# Fitting an antibody to a Streptomyces DUF6086 protein

A tryptophan projects from a loop of our target, a DUF6086 family protein from Streptomyces, and reaches between the heavy and light chains of an antibody Fv. Every structure and binding outcome here comes from computation, and none has been measured.

Target: MSMNFDIGDETLWNPSNGAGRLFLRQLELFEAELNLPSGIGQGKYWGDPDTLEVDPVAYAEFVRTLVARHCRTGHSVILALSEGFVATAVALARRAGIDVRVPGDTRTTTAAVFTALDTRARELDRSMAC

Starting antibody: VH: QVQLVQSGAEVKKPGSSVKVSCKASGGTFRNYADSWVRQAPGQGLEYLGYIIPHRGSTRYNQKFKGRVTITADKSTSTAYMELSSLRSEDTAVYYCARDVYHKRTGTSDEYWGQGTMVTVSS VL: DVVMTQSPLSLPVTLGQPASISCRSSQSLQDLLGTNFLYWFQQRPGQSPRRLIYKGSNRASGVPDRFSGSGSGTDFTLKISRVEAEDVGVYYCMQGLEFPSTFGQGTKLEIK

Structure prediction before any mutation:
């Protein structure tokens, strides 16, 4: 079985239930960490719990905040543990038409972390079914 | 105004099949799911399955073990539910319900057909 | 399948008085994002079902504000603040978290 992440009548991502559920578990975690709703909601149709709707305004704010935090941490283990989720979130945001750019912080480590994240997001996008 | 109109009542023999139609009128429908629910006489509601026509995806309650098939014809805005290998316990009113998502407002509306009585007897 | 248990099954009410219907599920209806996948339907005599409440507490379009839903997890309540004659019928809760969706047994509301 699979899930559908929609924006209106367009499906942005159609993962397996395993991948989609793992993404949603991490999404809930980071919503709590940022104290910020993601704008992704389940149950677009009352008989199908596995179709989700993406609110692009809320999701843009969430992803940009997520990326800014990711690029500012100096914790190499935190970066390693979170990069997969953050990169997937960025790939999904770009499919929704959201522009995700390097944060305004000019530190060299910020630029390097963002470059790694951007590379990973482009790689994951090639693997994300729609 | 949006209406879901179902095909008329049917009397069937055990072992045969029935196909119930559900036609929507009075609106433009793009983002929607059609569900099928049945109600045996004097009993509660039982969910059969759904179709999401723009994606072509279906899902069926495993209680029916492949006896249920749900299809749609987008050009006529009509959904169909077929139940095969009919038994006397399949005697029920069969309802279609359409859940319509409105992307401009982020809200949804739900519409129900009038129901189709299917009677299975020898 | 998730089992939905309603109480009471029969609810005689005097016109103008409040009514309350309980629904319990065999497992939490709260998803990973905190949404409760609990729905309330009304079926008037001889009519099709009509959705009253979606996702625990949200009133469907056109539903009078005397209807309200509350609860979370496994325990949910539908309240009617002042029962009117048109409220006669059977009320069902339904879960939408685990396919297939499943309904409670129904609560028959009658005017006494």
């Amino acid at each position: 079985m699979s899930m559908n992440f929609d924006i209106g009548d367009e499906t942005l991502w159609n993962p397996s239930n395993g991948a989609g559920r793992l993404f949603l578990r991490q999404l809930e975690l980071f919503e709590a960490e940022l104290n910020l709703p993601s704008g992704i909601g389940q149950g677009k149709y009352w008989g199908d719990p596995d179709t989700l709707e993406v609110d692009p305004v809320a999701y843009a704010e969430f992803v940009r905040t997520l990326v800014a935090r990711h690029c500012r941490t100096g914790h190499s283990v935190i970066l390693a543990l979170s990069e997969g989720f953050v990169a997937t979130a960025v790939a999904l945001a770009r499919r929704a038409g959201i522009d995700v750019r390097v944060p305004g912080d000019t530190r060299t480590t910020t630029a390097a972390v963002f470059t790694a994240l951007d590379t990973r997001a482009r790689e994951l996008d090639r693997s994300m079914a729609c | 105004q949006v209406q879901l109109v179902q095909s008329g009542a049917e009397v069937k023999k055990p072992g045969s099949s029935v196909k119930v139609s559900c036609k929507a009128s009075g609106g433009t429908f793009r983002n929607y799911a059609d569900s099928w629910v049945r109600q045996a006489p004097g009993q509660g509601l039982e969910y059969l399955g759904y179709i999401i026509p723009h994606r072509g995806s279906t899902r069926y309650n495993q209680k029916f073990k492949g006896r249920v098939t749900i299809t749609a014809d987008k050009s006529t805005s009509t959904a169909y539910m077929e139940l095969s290998s009919l038994r006397s316990e399949d005697t029920a009113v069969y309802y279609c319900a359409r859940d319509v998502y409105h992307k401009r407002t982020g809200t949804s509306d739900e519409y129900w057909g009038q129901g189709t009585m299917v009677t299975v007897s020898s | 399948d998730v089992v939905m248990t309603q109480s009471p099954l029969s609810l005689p009410v005097t016109l103008g008085q409040p009514a309350s219907i309980s629904c319990r599920s065999s497992q939490s209806l709260q998803d990973l994002l905190g949404t409760n996948f609990l729905y309330w339907f009304q079926q008037r005599p001889g009519q099709s079902p009509r959705r009253l409440i979606y996702k625990g507490s949200n009133r469907a379009s056109g539903v009078p504000d005397r209807f309200s839903g509350s609860g979370s997890g496994t325990d949910f309540t539908l309240k009617i603040s002042r029962v009117e004659a048109e409220d006669v019928g059977v009320y069902y809760c339904m879960q939408g978290l685990e396919f297939p969706s499943t309904f409670g047994q129904g609560t028959k509301l009658e005017i006494k």

Antibody residues carry H: or L: and are numbered sequentially along each chain; target residues have no prefix. The tryptophan is Trp46. Around it, the heavy chain meets Tyr45 and several aspartates, while the light chain reaches a helix bearing Arg21, Arg25 and Glu28. We compare each variant with the parent sequence, the best design so far.

## Step 1

Tighter or looser binding after H:Ser35Val?

Prediction: Neither, really, so the parent sequence stays.

Serine and valine both rest against Trp46 from CDR-H1. Some neighbouring contacts with Tyr45 drop away, but this position seems to accept a small side chain, polar or not.

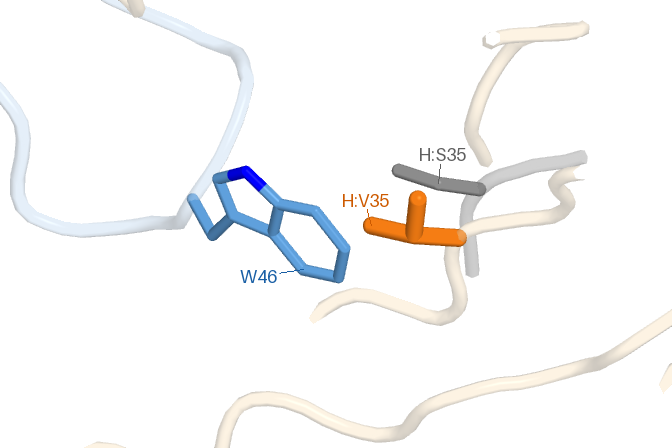
H:Ser35Val beside Trp46, with the old side chain gray, the new one orange and the target blue. In every panel, a dashed line is a polar contact in that particular model; the discussion ignores those that don't recur across predictions.

## Step 2

Is H:Arg55Gly with L:Leu97His an improvement over the parent sequence?

Prediction: No, it is far worse.

In CDR-H2, the arginine forms a salt bridge with Asp6 and hydrogen bonds with Asn4 and Thr51; the CDR-L3 leucine only grazes Pro49. The variant cannot be placed reliably on the target, and this pairing cannot tell us which substitution is responsible.

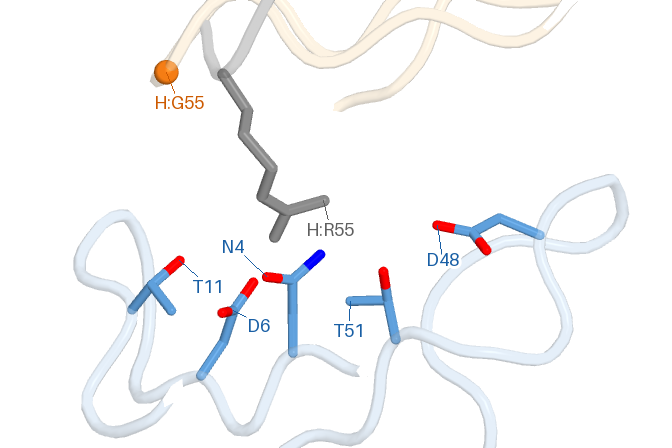
H:Arg55Gly near Asn4, Asp6 and Thr51.

## Step 3

What's the likely effect of H:Glu110Leu with L:Leu32Ile?

Prediction: Likely a gain in binding. Both carry forward.

In CDR-H3, a hydrogen bond to Trp46 gives way to nonpolar packing. In CDR-L1, isoleucine keeps Arg21 and Arg25 and adds Leu24. Removing a charge beside the indole ring may help, as may covering more of the helix, but we cannot separate them.

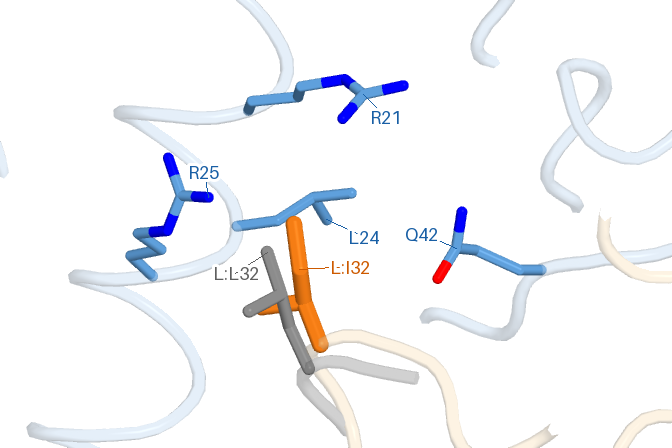
L:Leu32Ile with Arg21, Leu24 and Arg25.

## Step 4

Does H:Ala97Gln tighten or loosen binding?

Prediction: It loosens it greatly, and alanine stays.

This alanine, at the base of CDR-H3, just reaches Trp46. Glutamine yields no dependable model of the complex; perhaps a longer, polar side chain has no room so deep in the antibody.

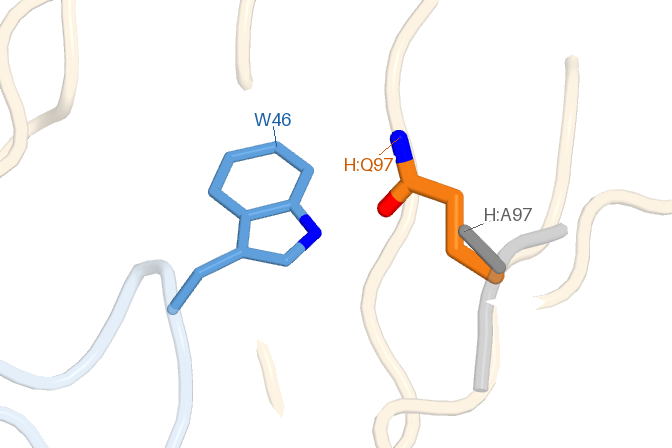
H:Ala97Gln beside Trp46.

## Step 5

Do L:Ile32Tyr and L:Leu33Tyr together improve on the parent sequence?

Prediction: No, they are a setback.

L:Tyr32 loses Arg21, while L:Tyr33 leaves Leu24 for Leu27 and Glu31, keeping Glu28. Nearby, L:Asp31 and L:Lys55 stop packing against Gln42 and Gly43. The bulky rings may ride along the helix at the expense of the adjoining surface.

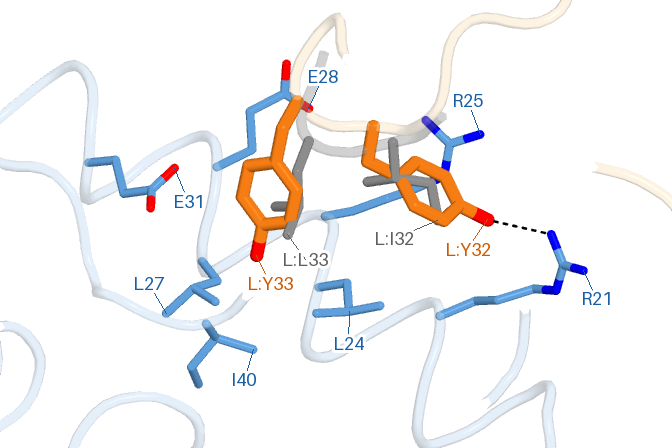
L:Ile32Tyr and L:Leu33Tyr with Arg21, Leu24, Arg25, Leu27, Glu28 and Glu31.

## Step 6

What should we expect from H:Arg30Asn with H:Asp99Asn?

Prediction: Likely no real change, and neither is kept.

H:Asn30 gives up the salt bridge to Asp9. H:Asn99, like aspartate, lies against Tyr45 and Trp46 and hydrogen-bonds to the Trp46 backbone. Neither charge appears essential, unless opposing effects cancel.

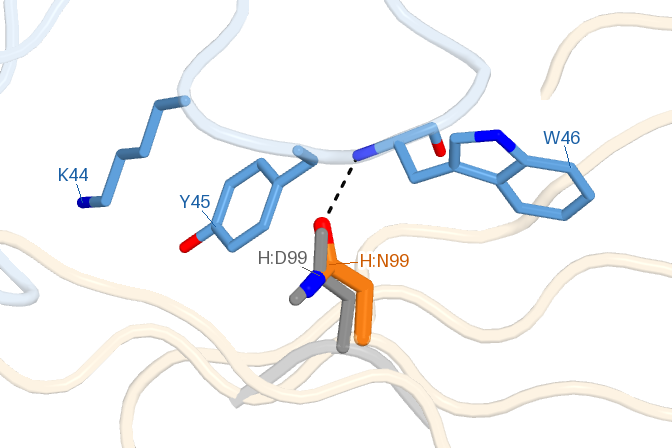
H:Asp99Asn with Lys44, Tyr45 and Trp46.

## Step 7

Tighter or looser after H:Arg55Gly with L:Met94Val?

Prediction: About the same, so the parent sequence stands.

Glycine abandons Asn4, Asp6 and Thr51. In CDR-L3, valine still touches Trp46, and L:Ser101 gains a hydrogen bond to it. Either the arginine contributes little overall or the light chain compensates. This casts suspicion on L:Leu97His in step 2, without settling the matter.

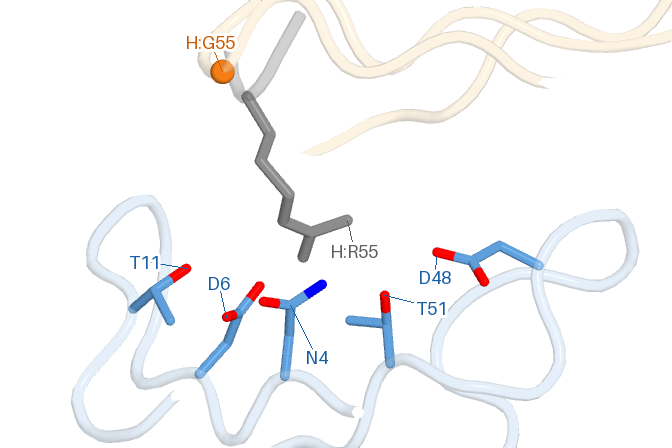
H:Arg55Gly with Asn4, Asp6, Asp48 and Thr51.

## Step 8

Is H:Ala33Phe an improvement?

Prediction: No, it is a large loss.

This CDR-H1 alanine sets its methyl group against Tyr45. With phenylalanine, no trustworthy arrangement emerges. The target's ring probably already fills the space the new ring would need.

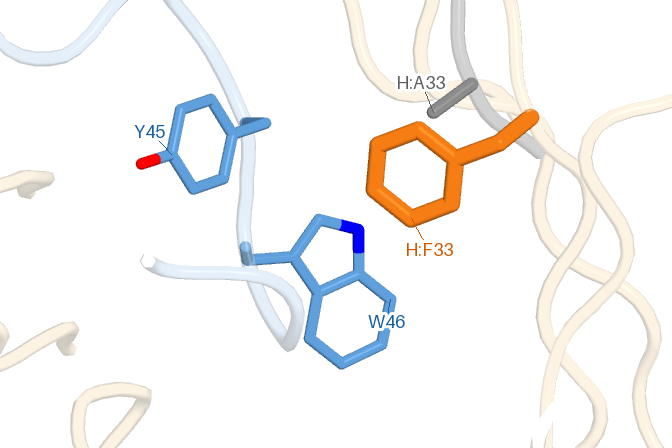
H:Ala33Phe beside Tyr45 and Trp46.

## Step 9

What is H:Asn31Tyr likely to do?

Prediction: Weaken binding, so asparagine stays.

Both residues lie against Gly8 and Asp9 from CDR-H1, but only asparagine hydrogen-bonds to the Asp9 backbone. The backbone bond from H:Tyr32 to Tyr45 also disappears. This turn seems to suit a compact polar partner.

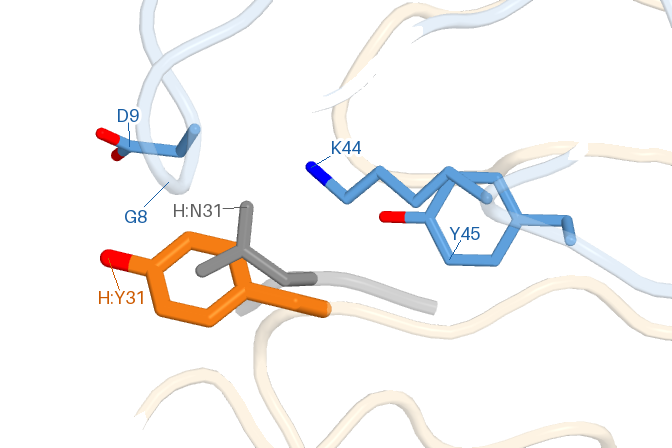
H:Asn31Tyr with Gly8, Asp9, Lys44 and Tyr45.

## Step 10

Tighter or looser binding after H:Lys103Pro with H:Leu110Ala?

Prediction: Tighter. Both join the parent sequence.

Each CDR-H3 substitution actually gives up packing: proline leaves Gly8 and merely brushes Glu53, and alanine loses Trp46. Meanwhile H:Asn31 gains a hydrogen bond to Lys44. Proline may stiffen the loop in a useful shape, but the contacts explain little of the gain.

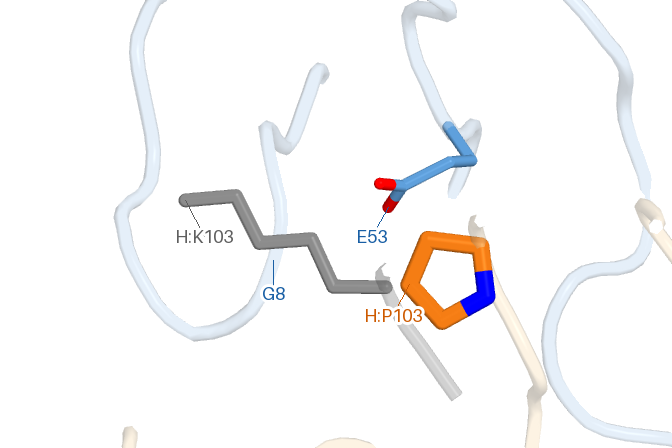
H:Lys103Pro with Gly8 and Glu53.

## Step 11

Does H:Arg55Asn with L:Lys55Tyr beat the parent sequence?

Prediction: No, it falls far behind.

Asparagine loses Asn4, Asp6, Asp48 and Thr51, and only skims Thr11. In CDR-L2, lysine hydrogen-bonds to the backbones of Gln42 and Gly43, whereas tyrosine keeps just the Gly43 bond and leans on Gln42. Since step 7 tolerates losing the arginine, the tyrosine may bear much of the cost, though it is not tested alone.

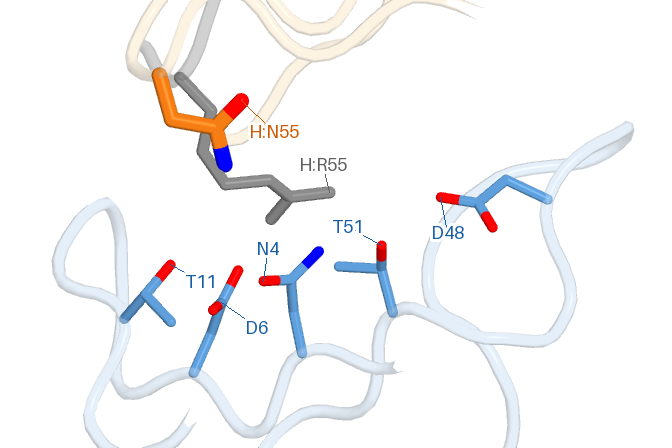
H:Arg55Asn near Asn4, Asp6, Thr11 and Thr51.

## Step 12

What's the likely effect of H:Arg55Gln?

Prediction: Likely stronger binding, and glutamine carries forward.

The salt bridges to Asp6 and Asp48 go, but the amide hydrogen-bonds with Asn4, Asp6 and Thr51. Elsewhere, H:His54 bonds to Tyr45, and L:Asp31 to Arg21 and Gln42. Glutamine both donates and accepts hydrogen bonds and reaches farther than asparagine, which may suit this mixed polar patch better than a positive charge does.

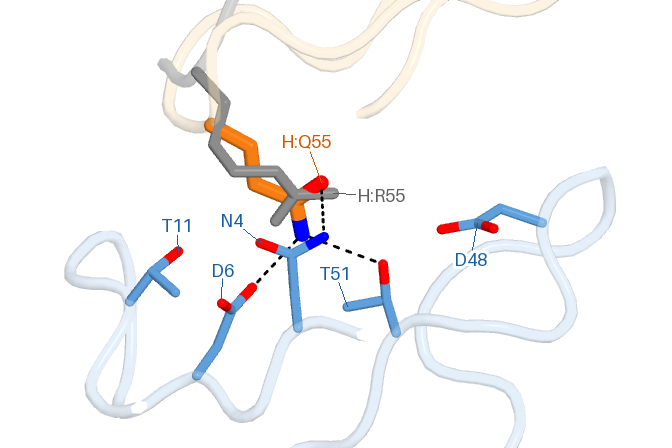
H:Arg55Gln with Asn4, Asp6, Asp48 and Thr51.

## Step 13

Is binding tighter or looser with L:Leu33Phe?

Prediction: Much looser, so leucine stays.

Leucine fits against Leu27, Glu28 and Gln42, with its backbone bonded to Gln42. Phenylalanine trades Leu27 for Leu24 and loses that bond, while L:Asp31 lets go of Arg21 and Gln42. The larger ring plausibly pushes CDR-L1 out of position.

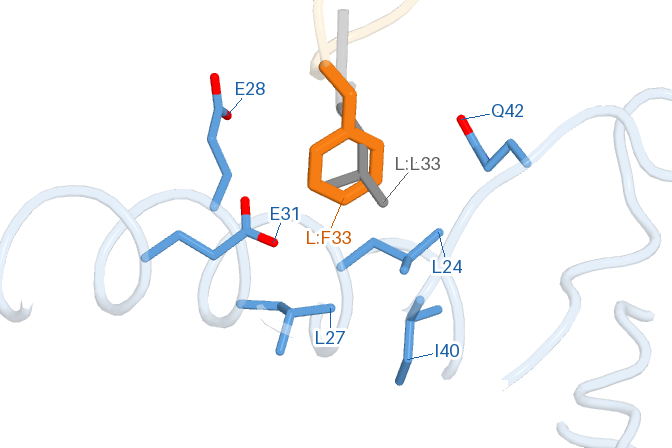
L:Leu33Phe with Leu24, Leu27, Glu28 and Gln42.

## Step 14

Is H:Ala33Phe with L:Leu33Asn an improvement?

Prediction: No, it is much worse.

The complex is too uncertain for us to read new contacts. Phenylalanine beside Tyr45 is already damaging alone in step 8, so we learn little about putting a polar asparagine beside Leu27.

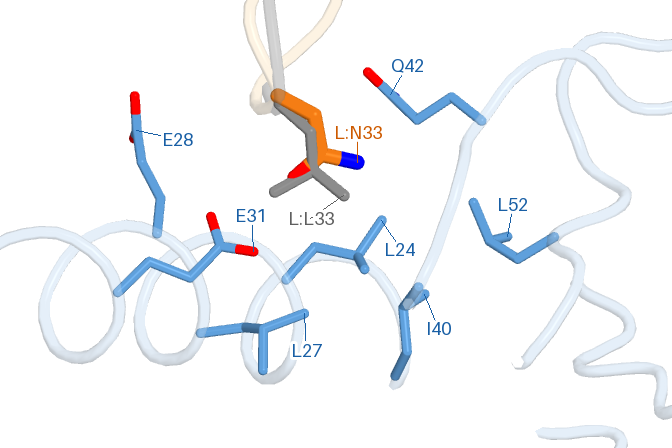
L:Leu33Asn, laid onto the parent sequence's pose, near Leu27, Glu28 and Gln42.

## Step 15

What should follow from H:Ile52Glu with L:Leu33Lys?

Prediction: Likely a large loss in binding.

In CDR-H2, isoleucine touches Tyr45 and Asp48; glutamate keeps only Tyr45, perhaps repelled by the aspartate. Lysine holds none of leucine's contacts, and H:Asn31 loses Asp9. Both substitutions put charge where nonpolar side chains were packing, so either could be costly.

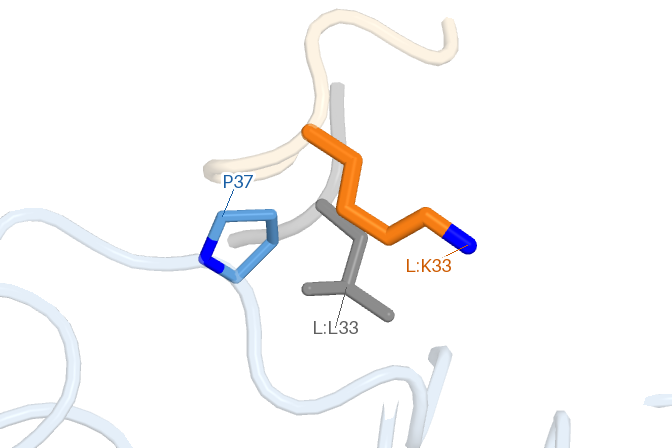
L:Leu33Lys with the target's Pro37, the parent antibody laid onto the variant's pose.

## Step 16

Tighter or looser after H:Asp99Tyr with L:Ile32Leu?

Prediction: Looser, by a wide margin.

Tyrosine lies along Lys44, Tyr45 and Trp46 but lacks the bond to the Trp46 backbone that aspartate and asparagine both make. L:Leu32 loses Arg21, and its neighbours lose their polar links to Arg21 and Gln42. Either region could account for the decline.

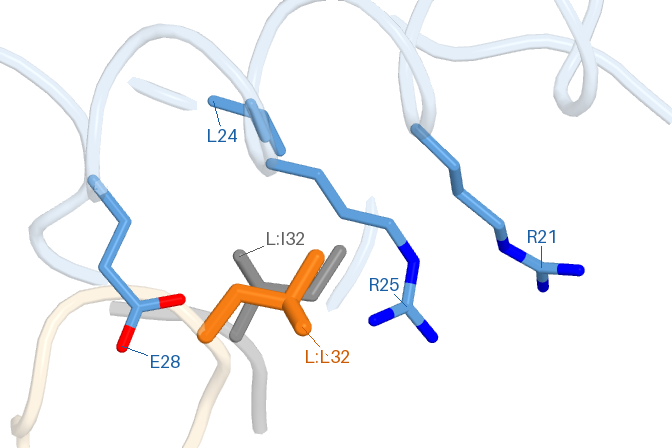
L:Ile32Leu with Arg21, Leu24 and Arg25.

## Step 17

Does H:Asn31Ser with H:Gln55Arg improve on the parent sequence?

Prediction: No, it is a major setback.

Serine bonds to the Gly8 and Asp9 backbones but loses asparagine's packing and its link to Lys44. Arginine restores its salt bridges, while the one between L:Asp31 and Arg21 breaks. Reversing step 12 probably explains part of the loss; serine's share is unknown.

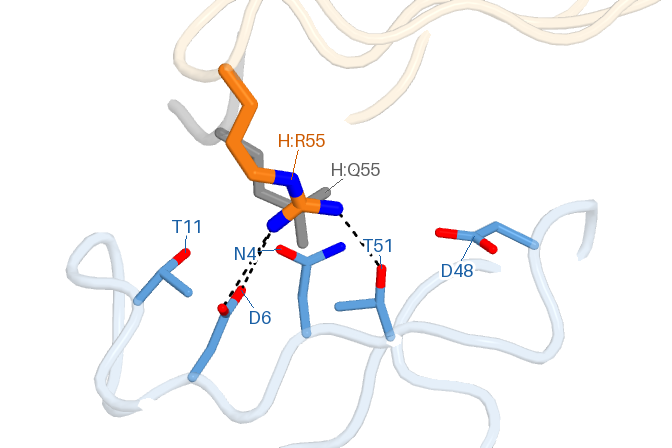
H:Gln55Arg near Asn4, Asp6, Asp48 and Thr51.

## What does this target want?

The best design is that of step 12, predicted to bind far better than the start. It carries H:Arg55Gln, H:Lys103Pro, H:Glu110Ala and L:Leu32Ile.

Its sequence: VH: QVQLVQSGAEVKKPGSSVKVSCKASGGTFRNYADSWVRQAPGQGLEYLGYIIPHQGSTRYNQKFKGRVTITADKSTSTAYMELSSLRSEDTAVYYCARDVYHPRTGTSDAYWGQGTMVTVSS VL: DVVMTQSPLSLPVTLGQPASISCRSSQSLQDILGTNFLYWFQQRPGQSPRRLIYKGSNRASGVPDRFSGSGSGTDFTLKISRVEAEDVGVYYCMQGLEFPSTFGQGTKLEIK

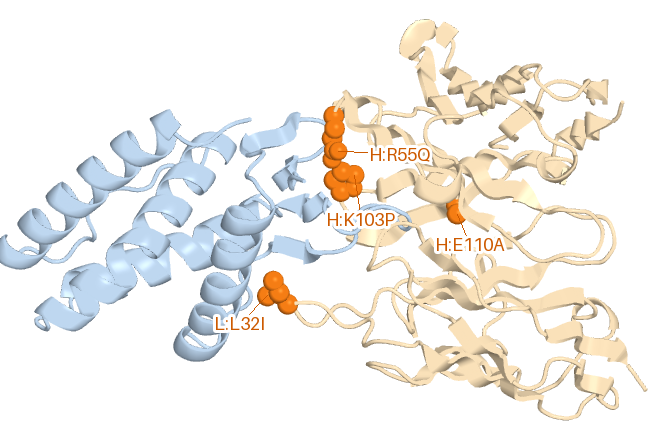
The final complex, with the target pale blue, the antibody pale orange and side chains that differ from the start as orange spheres.

At the centre, the predictions favor room for Tyr45 and Trp46. L:Tyr39, L:Phe41, L:Met94 and H:Trp112 give the tryptophan a largely nonpolar lining, and H:Ala33 and H:Ala97 do best left small. H:Asp99 supplies a short polar group for the Trp46 backbone, a role asparagine also seems to fill. H:Pro103 and H:Ala110 are favored as a pair.

On the heavy-chain flank, the predictions favor well-placed amides: H:Asn31 for Asp9 and Lys44, and H:Gln55 for Asn4, Asp6 and Thr51. An acidic neighbourhood does not automatically call for arginine.

Along the helix, they favor branched aliphatic side chains, L:Ile32 and L:Leu33, with L:Asp31 free to engage Arg21 and Gln42 and L:Lys55 bonding to the Gln42 backbone.

The clearest predicted penalties come from aromatic rings replacing H:Asn31, H:Ala33 or L:Leu33, and from glutamine replacing H:Ala97. Paired substitutions also argue, less directly, for avoiding tyrosine in place of H:Asp99 or L:Lys55, and charge in place of H:Ile52 or L:Leu33.